Biochemist: The target is a DUF4224 domain-containing protein from unclassified Betaproteobacteria, possibly a single domain of it: MPSHRWRSISEEQLARMVAQGGYMGAGSALQRARILKKGGHHPAVFHNRLDGFMVLDEDDPAQKKRVVELRRGPKPPSRR

The starting design is a 73-residue minibinder: QYWFAIPEDALEDPENSPGIDELLDYFREVVNTERSLRSAIELLRHLPKPTPRIREAIRELERRLRRVRRRRQ

Here is the predicted structure of the unmutated complex.
């Protein structure tokens, strides 16, 4: 049976995941990105060293806005 | 908080992409907690072609993970 976890993720669901620290692991993030890509979308994958991975859909206007905001944010510092 | 954008080309074609260089630099230079080390290792293991560079990076991150875990015990 297909996994219930691979449903399309709304902006609200993504915001809840971020707010709760419920980012996904690497396997889930890559599977989500593959599903989006198979559906003709353009996934963007982000990593936060504290919280894990987050996957956004650049073809969803609300999620695209978030992608733009995250890409403008500060770059992770290198080691000293 | 800092968010690192995973280069799309690193995920799709790690052997032939400048994105893999950027990704490996990020994992080696920034990632330093048990959770982040585990997530970095898992991502590298899911890449479609494990080049020698990727295998070496995994081994390095695994060594760091063991050191971090030892300090917590």

Where do they meet?

Structural biologist: A short binder strand pairs with the target strand around Val45 to His47. The binder's helices reach the target's helical residues Ala26, Leu30 and Lys37, and its loops at Arg49 and Pro76. All structures and binding outcomes here come from computation, not experiment.

Biochemist: Take F4H with R35S. Binder Phe4 pairs its backbone with target His47 and touches Pro76, while binder Arg35 grazes target Gly21, Leu50 and Asp51.

Structural biologist: That design ranks lower than the start. His4 keeps the backbone bond, but both it and binder Tyr26 lose target Pro76. Ser35 only brushes target Arg49. Poorer packing around the proline may be the cost.

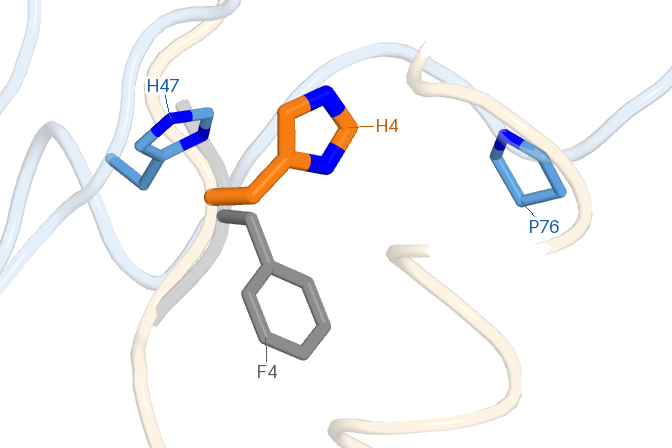
F4H beside target His47 and Pro76, with the old side chain gray, the new one orange and target residues blue. Here and below, any dashes link polar atoms that lie close in one sampled model; a bond that most other predictions lack is treated as absent in the text.

Biochemist: What about Y2S, F4M and R28P? Binder Tyr2 lies along target Pro74 to Pro77, Phe4 shares Pro76, and binder Arg28 has no steady partner.

Structural biologist: It is predicted to bind far worse, with no reliable placement. Losing aromatic rings could hurt, as could a proline in the binder's second helix.

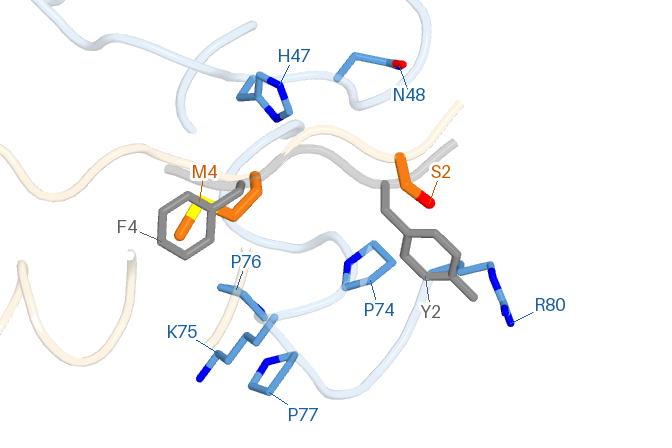
Y2S and F4M near target His47, Asn48 and Pro74 to Pro77.

Biochemist: And L11V, Y26S and H46T? On the target, Leu11 meets Leu30 and Val45, Tyr26 hydrogen-bonds to His47 and touches Pro76, and His46 meets Gly27 and Leu30.

Structural biologist: This ranks far lower, and its pose is uncertain. Each replacement is smaller, so lost packing is plausible, though no single change can be blamed.

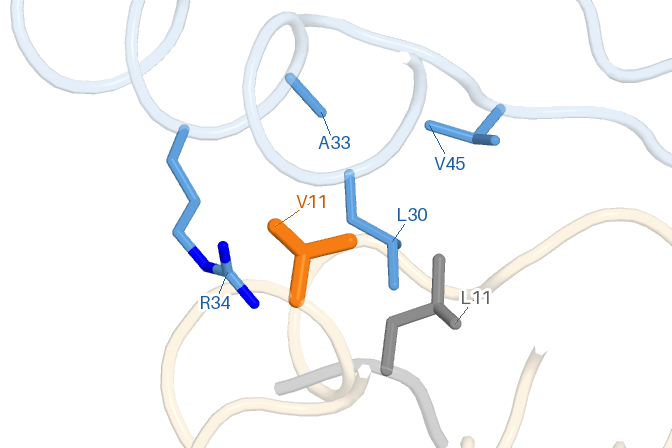
L11V with target Leu30, Ala33, Arg34 and Val45.

Biochemist: S36W and E42F fall in the binder's third helix, where Ser36 touches target Arg49 and Glu42 touches target Ala26.

Structural biologist: Predicted binding is far worse, and no dependable complex emerges. There may be too little room for such large rings.

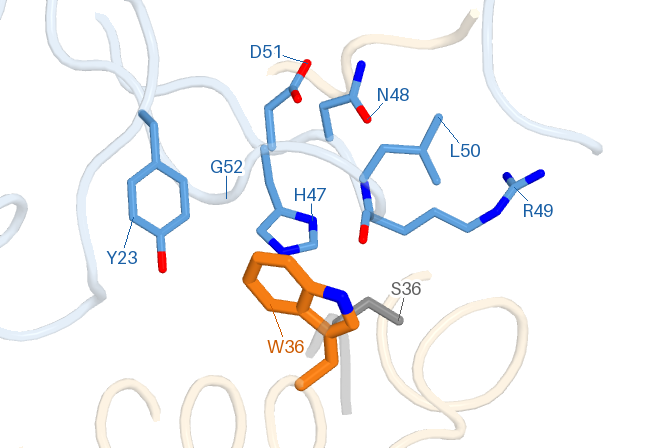
S36W near target Tyr23 and His47 to Gly52.

Biochemist: How about I6V with S36K? Binder Ile6 pairs its backbone with target Val45 and rests against Val45 and Phe46; Ser36 adjoins target Arg49.

Structural biologist: It ranks far lower, without a trustworthy pose. Lysine beside that arginine could bring charge repulsion, while valine offers less hydrophobic surface.

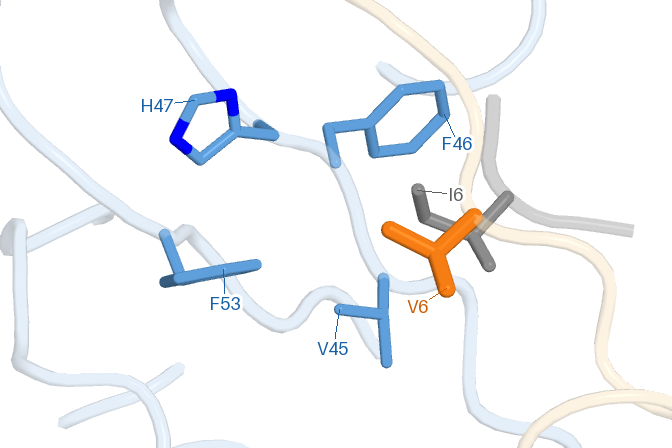
I6V with target Val45, Phe46, His47 and Phe53.

Biochemist: Consider Y2E and E8H. Tyr2 lines the target's proline-rich loop and has a backbone hydrogen bond to target Asn48. Binder Glu8 forms a salt bridge with target Lys37.

Structural biologist: The pair is predicted to bind worse. Glu2 merely skims the target, His8 has no stable contact, and binder Val30 leaves target Pro76. Lost loop packing and the lost salt bridge could both contribute.

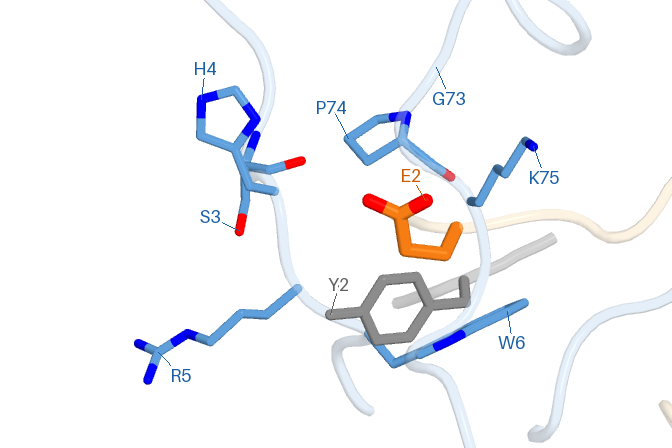
Y2E near target Trp6, Pro74 and Lys75.

Biochemist: What of R35I and E42L? Arg35 sits loosely by target Asp51, and Glu42 against target Ala26.

Structural biologist: They rank lower. Ile35 contacts Asp51, but Leu42 hardly reaches Ala26. A hydrocarbon side chain is probably a poor partner for that charged aspartate.

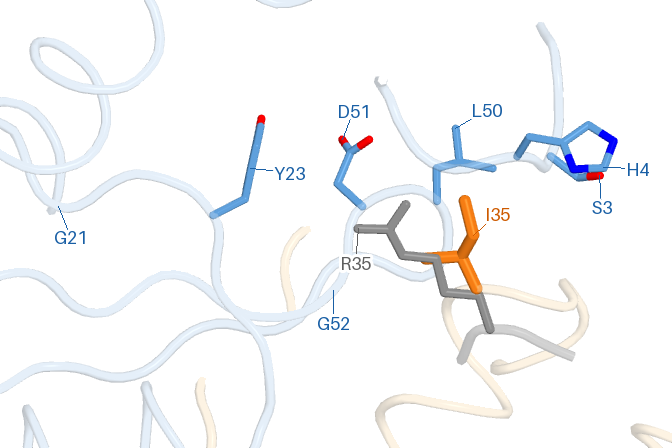
R35I near target Gly21, Leu50 and Asp51.

Biochemist: And L11E with L43A? Both binder leucines touch target Leu30; Leu11 also meets target Val45, and Leu43 target Ala26 and Phe53.

Structural biologist: This ranks far below the start, which is still the current lead. The binder cannot be placed with confidence. Adding charge and removing bulk probably spoil the fit to that hydrophobic patch.

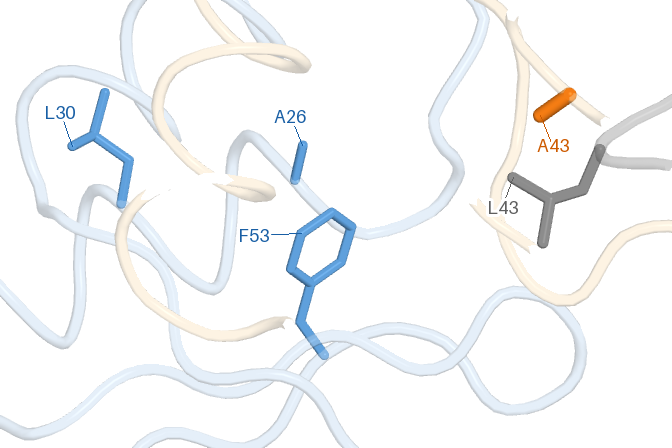
L43A with target Ala26, Leu30 and Phe53.

Biochemist: Now A5P, E8M and N32Y. Binder Ala5 touches target Phe46, Glu8 pairs with target Lys37, and Asn32 hydrogen-bonds to target Arg49.

Structural biologist: This design is predicted to bind better and becomes the current lead, with all three changes retained. Pro5 keeps Phe46, Met8 trades the salt bridge for target Pro43 and Val45, and Tyr32 lies against target Arg49 and Arg79. Binder Glu29 gains a backbone bond with Arg79, and binder Gln1 a hydrogen bond to target Asp51. Broader packing and proline's rigidity may help, but their shares cannot be separated.

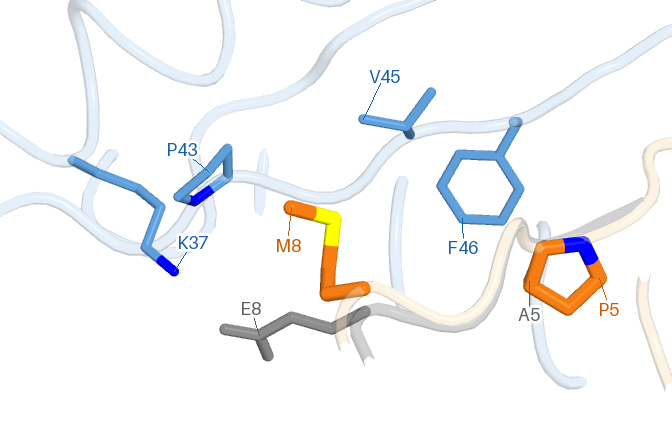
E8M and A5P with target Lys37, Pro43, Val45 and Phe46.

Biochemist: From there, Y2F and V30Y? Both binder positions touch target Pro76, and Tyr2 its neighbors too.

Structural biologist: The result ranks lower. Phe2 keeps the tyrosine's contacts, while Tyr30 adds target Pro77 and Ser78 and hydrogen-bonds to Pro77's backbone. However, binder Phe4 loses Pro76, and Glu29 its bond with target Arg79. The larger ring may nudge this target loop away from other partners.

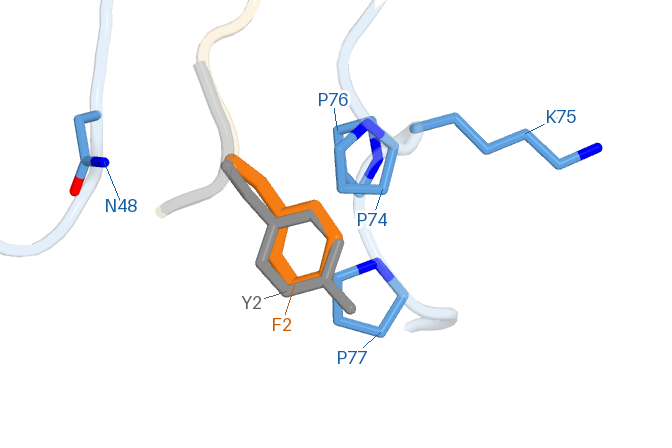
Y2F beside target Asn48 and Pro74 to Pro77.

Biochemist: What happens with I6L, Y26Q and L43V? Ile6 lies along target Val45 to His47, Tyr26 against target His47 and Pro76, and Leu43 against target Ala26, Leu30 and Phe53.

Structural biologist: It is predicted to bind far worse, and the pose shifts. Leu6 swaps target Phe46 for Phe53, Gln26 keeps the His47 hydrogen bond without the ring's packing, and Val43 retains only Phe53. Preserving hydrogen bonds apparently cannot make up for lost nonpolar fit.

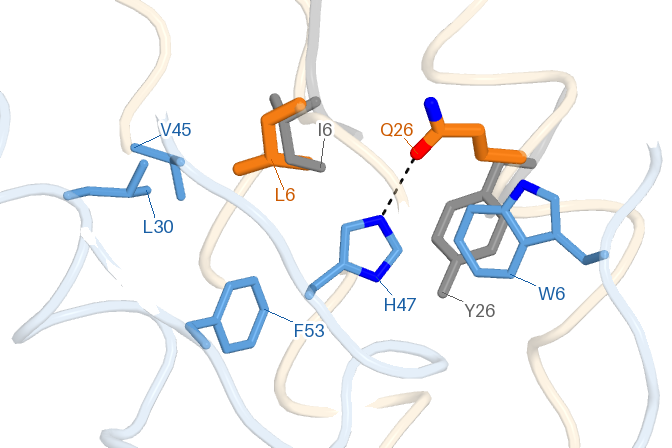
I6L and Y26Q near target Val45, His47 and Phe53, with the earlier binder overlaid on the variant's pose.

Biochemist: And T33A with H46L? Binder Thr33 hydrogen-bonds to the backbone of target Arg49, and binder His46 touches target Gly27 and Leu30.

Structural biologist: That ranks higher, so both changes join the current lead. Ala33 meets target Leu50, and Leu46 covers target Ala26 and Leu30. Binder Tyr2 moves its backbone bond from target Asn48 to Arg49, and binder Phe27 reaches target His47. Leucine probably suits that nonpolar helix face better than histidine, though Ala33 may contribute too.

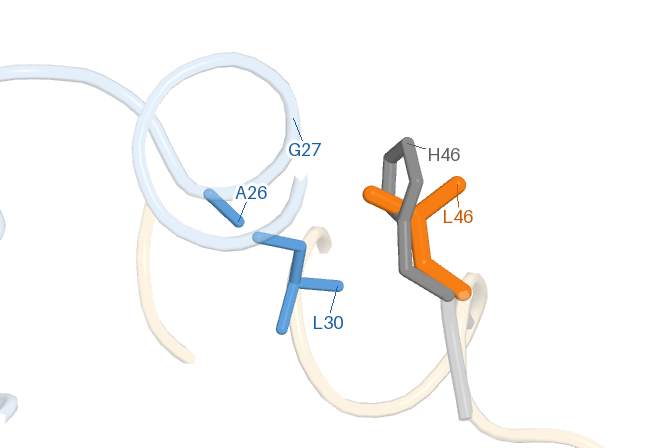
H46L with target Ala26, Gly27 and Leu30.

Biochemist: How do Q1F and W3Y fare? Gln1 now lacks a steady partner, whereas binder Trp3 nestles among target Tyr23, Phe46, His47, Asn48, Phe53, Met54 and Leu70.

Structural biologist: They are predicted to bind worse. Phe1 finds no lasting contact. Tyr3 adds a hydrogen bond to Tyr23 but loses His47 and Phe53, suggesting that tryptophan's larger ring fills the site better.

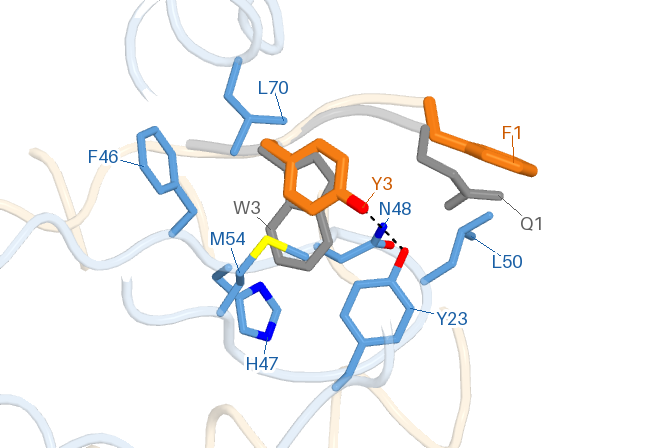
W3Y and Q1F with target Tyr23, Phe46, His47, Met54 and Leu70.

Biochemist: Take I6A, E29L and L43Y. Ile6 sits on the target strand, Glu29 bonds through its backbone to target Arg79, and Leu43 covers target Ala26, Leu30 and Phe53.

Structural biologist: The design ranks far lower, with no convincing arrangement to inspect. Alanine may leave a gap while tyrosine crowds the patch.

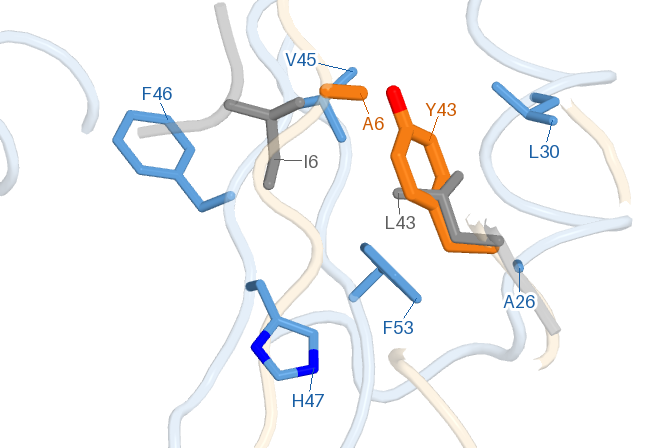
I6A and L43Y, laid onto the earlier design's pose, near target Ala26, Leu30, Val45 and Phe53.

Biochemist: What about Q1D, I6L and F27M? Gln1 is free, Ile6 spans target Val45 to His47, and Phe27 also touches His47.

Structural biologist: Predicted binding is far worse. Asp1 forms a salt bridge with target Arg49, but binder Tyr2 loses that residue and returns to target Asn48. Leu6 again exchanges target Phe46 for Phe53, and Met27 loses His47. Altered strand packing may matter, though the contacts do not fully explain so large a drop.

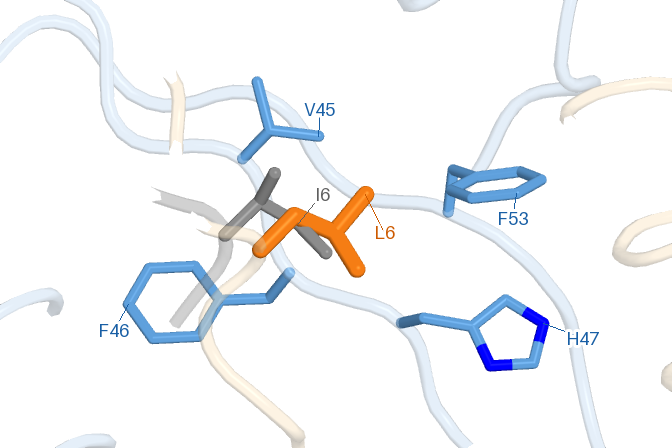
I6L with target Val45, Phe46, His47 and Phe53.

Biochemist: And I6V with L46A? Ile6 has those same strand contacts, and Leu46 rests on target Ala26 and Leu30.

Structural biologist: This ranks lower. Val6 keeps the backbone bond but trades target His47 for Phe53, and Ala46 only grazes target Leu30 and Arg34. Binder Arg35 also loses a salt bridge with target Asp51. Shorter side chains probably loosen the fit.

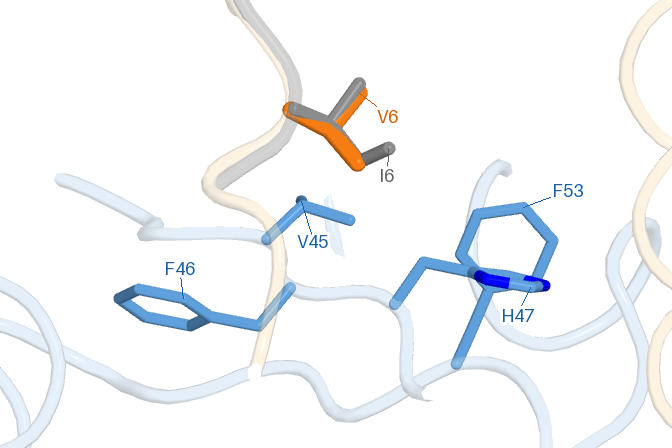
I6V beside target Val45, Phe46, His47 and Phe53.

Biochemist: Which design is best overall?

Structural biologist: The one carrying A5P, E8M, N32Y, T33A and H46L, which ranks far higher than the start and has a confidently predicted interface: QYWFPIPMDALEDPENSPGIDELLDYFREVVYAERSLRSAIELLRLLPKPTPRIREAIRELERRLRRVRRRRQ

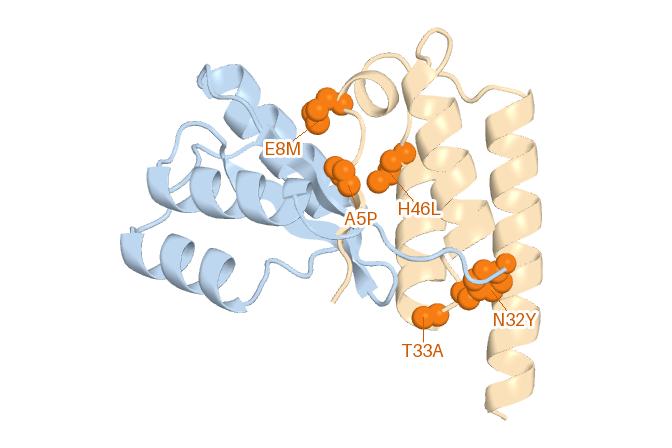
The whole final complex, with the target pale blue, the binder pale orange and side chains that differ from the start as orange spheres.

Biochemist: So what does this target want from a binder?

Structural biologist: The predictions favor backbone pairing from binder positions 2, 4 and 6 to target Arg49, His47 and Val45, with aromatic rings at 2 and 4, tryptophan at 3, proline at 5 and isoleucine at 6. They favor leucines at 11, 43 and 46 and methionine at 8 over the target's hydrophobic Ala26, Leu30, Val45 and Phe53. Binder Tyr26 and Phe27 supply rings against target His47, Tyr32 reaches target Arg79 and Arg80, and small Ala33 meets target Leu50. Binder Glu12 and Arg35 complement the charges of target Lys37 and Asp51.

Because the changes come in groups, each preference is an inference. Still, the predictions argue against shrinking or charging the hydrophobic contacts, replacing Ile6 even with close relatives, putting bulky residues at binder positions 30 or 36, and placing proline in the second helix.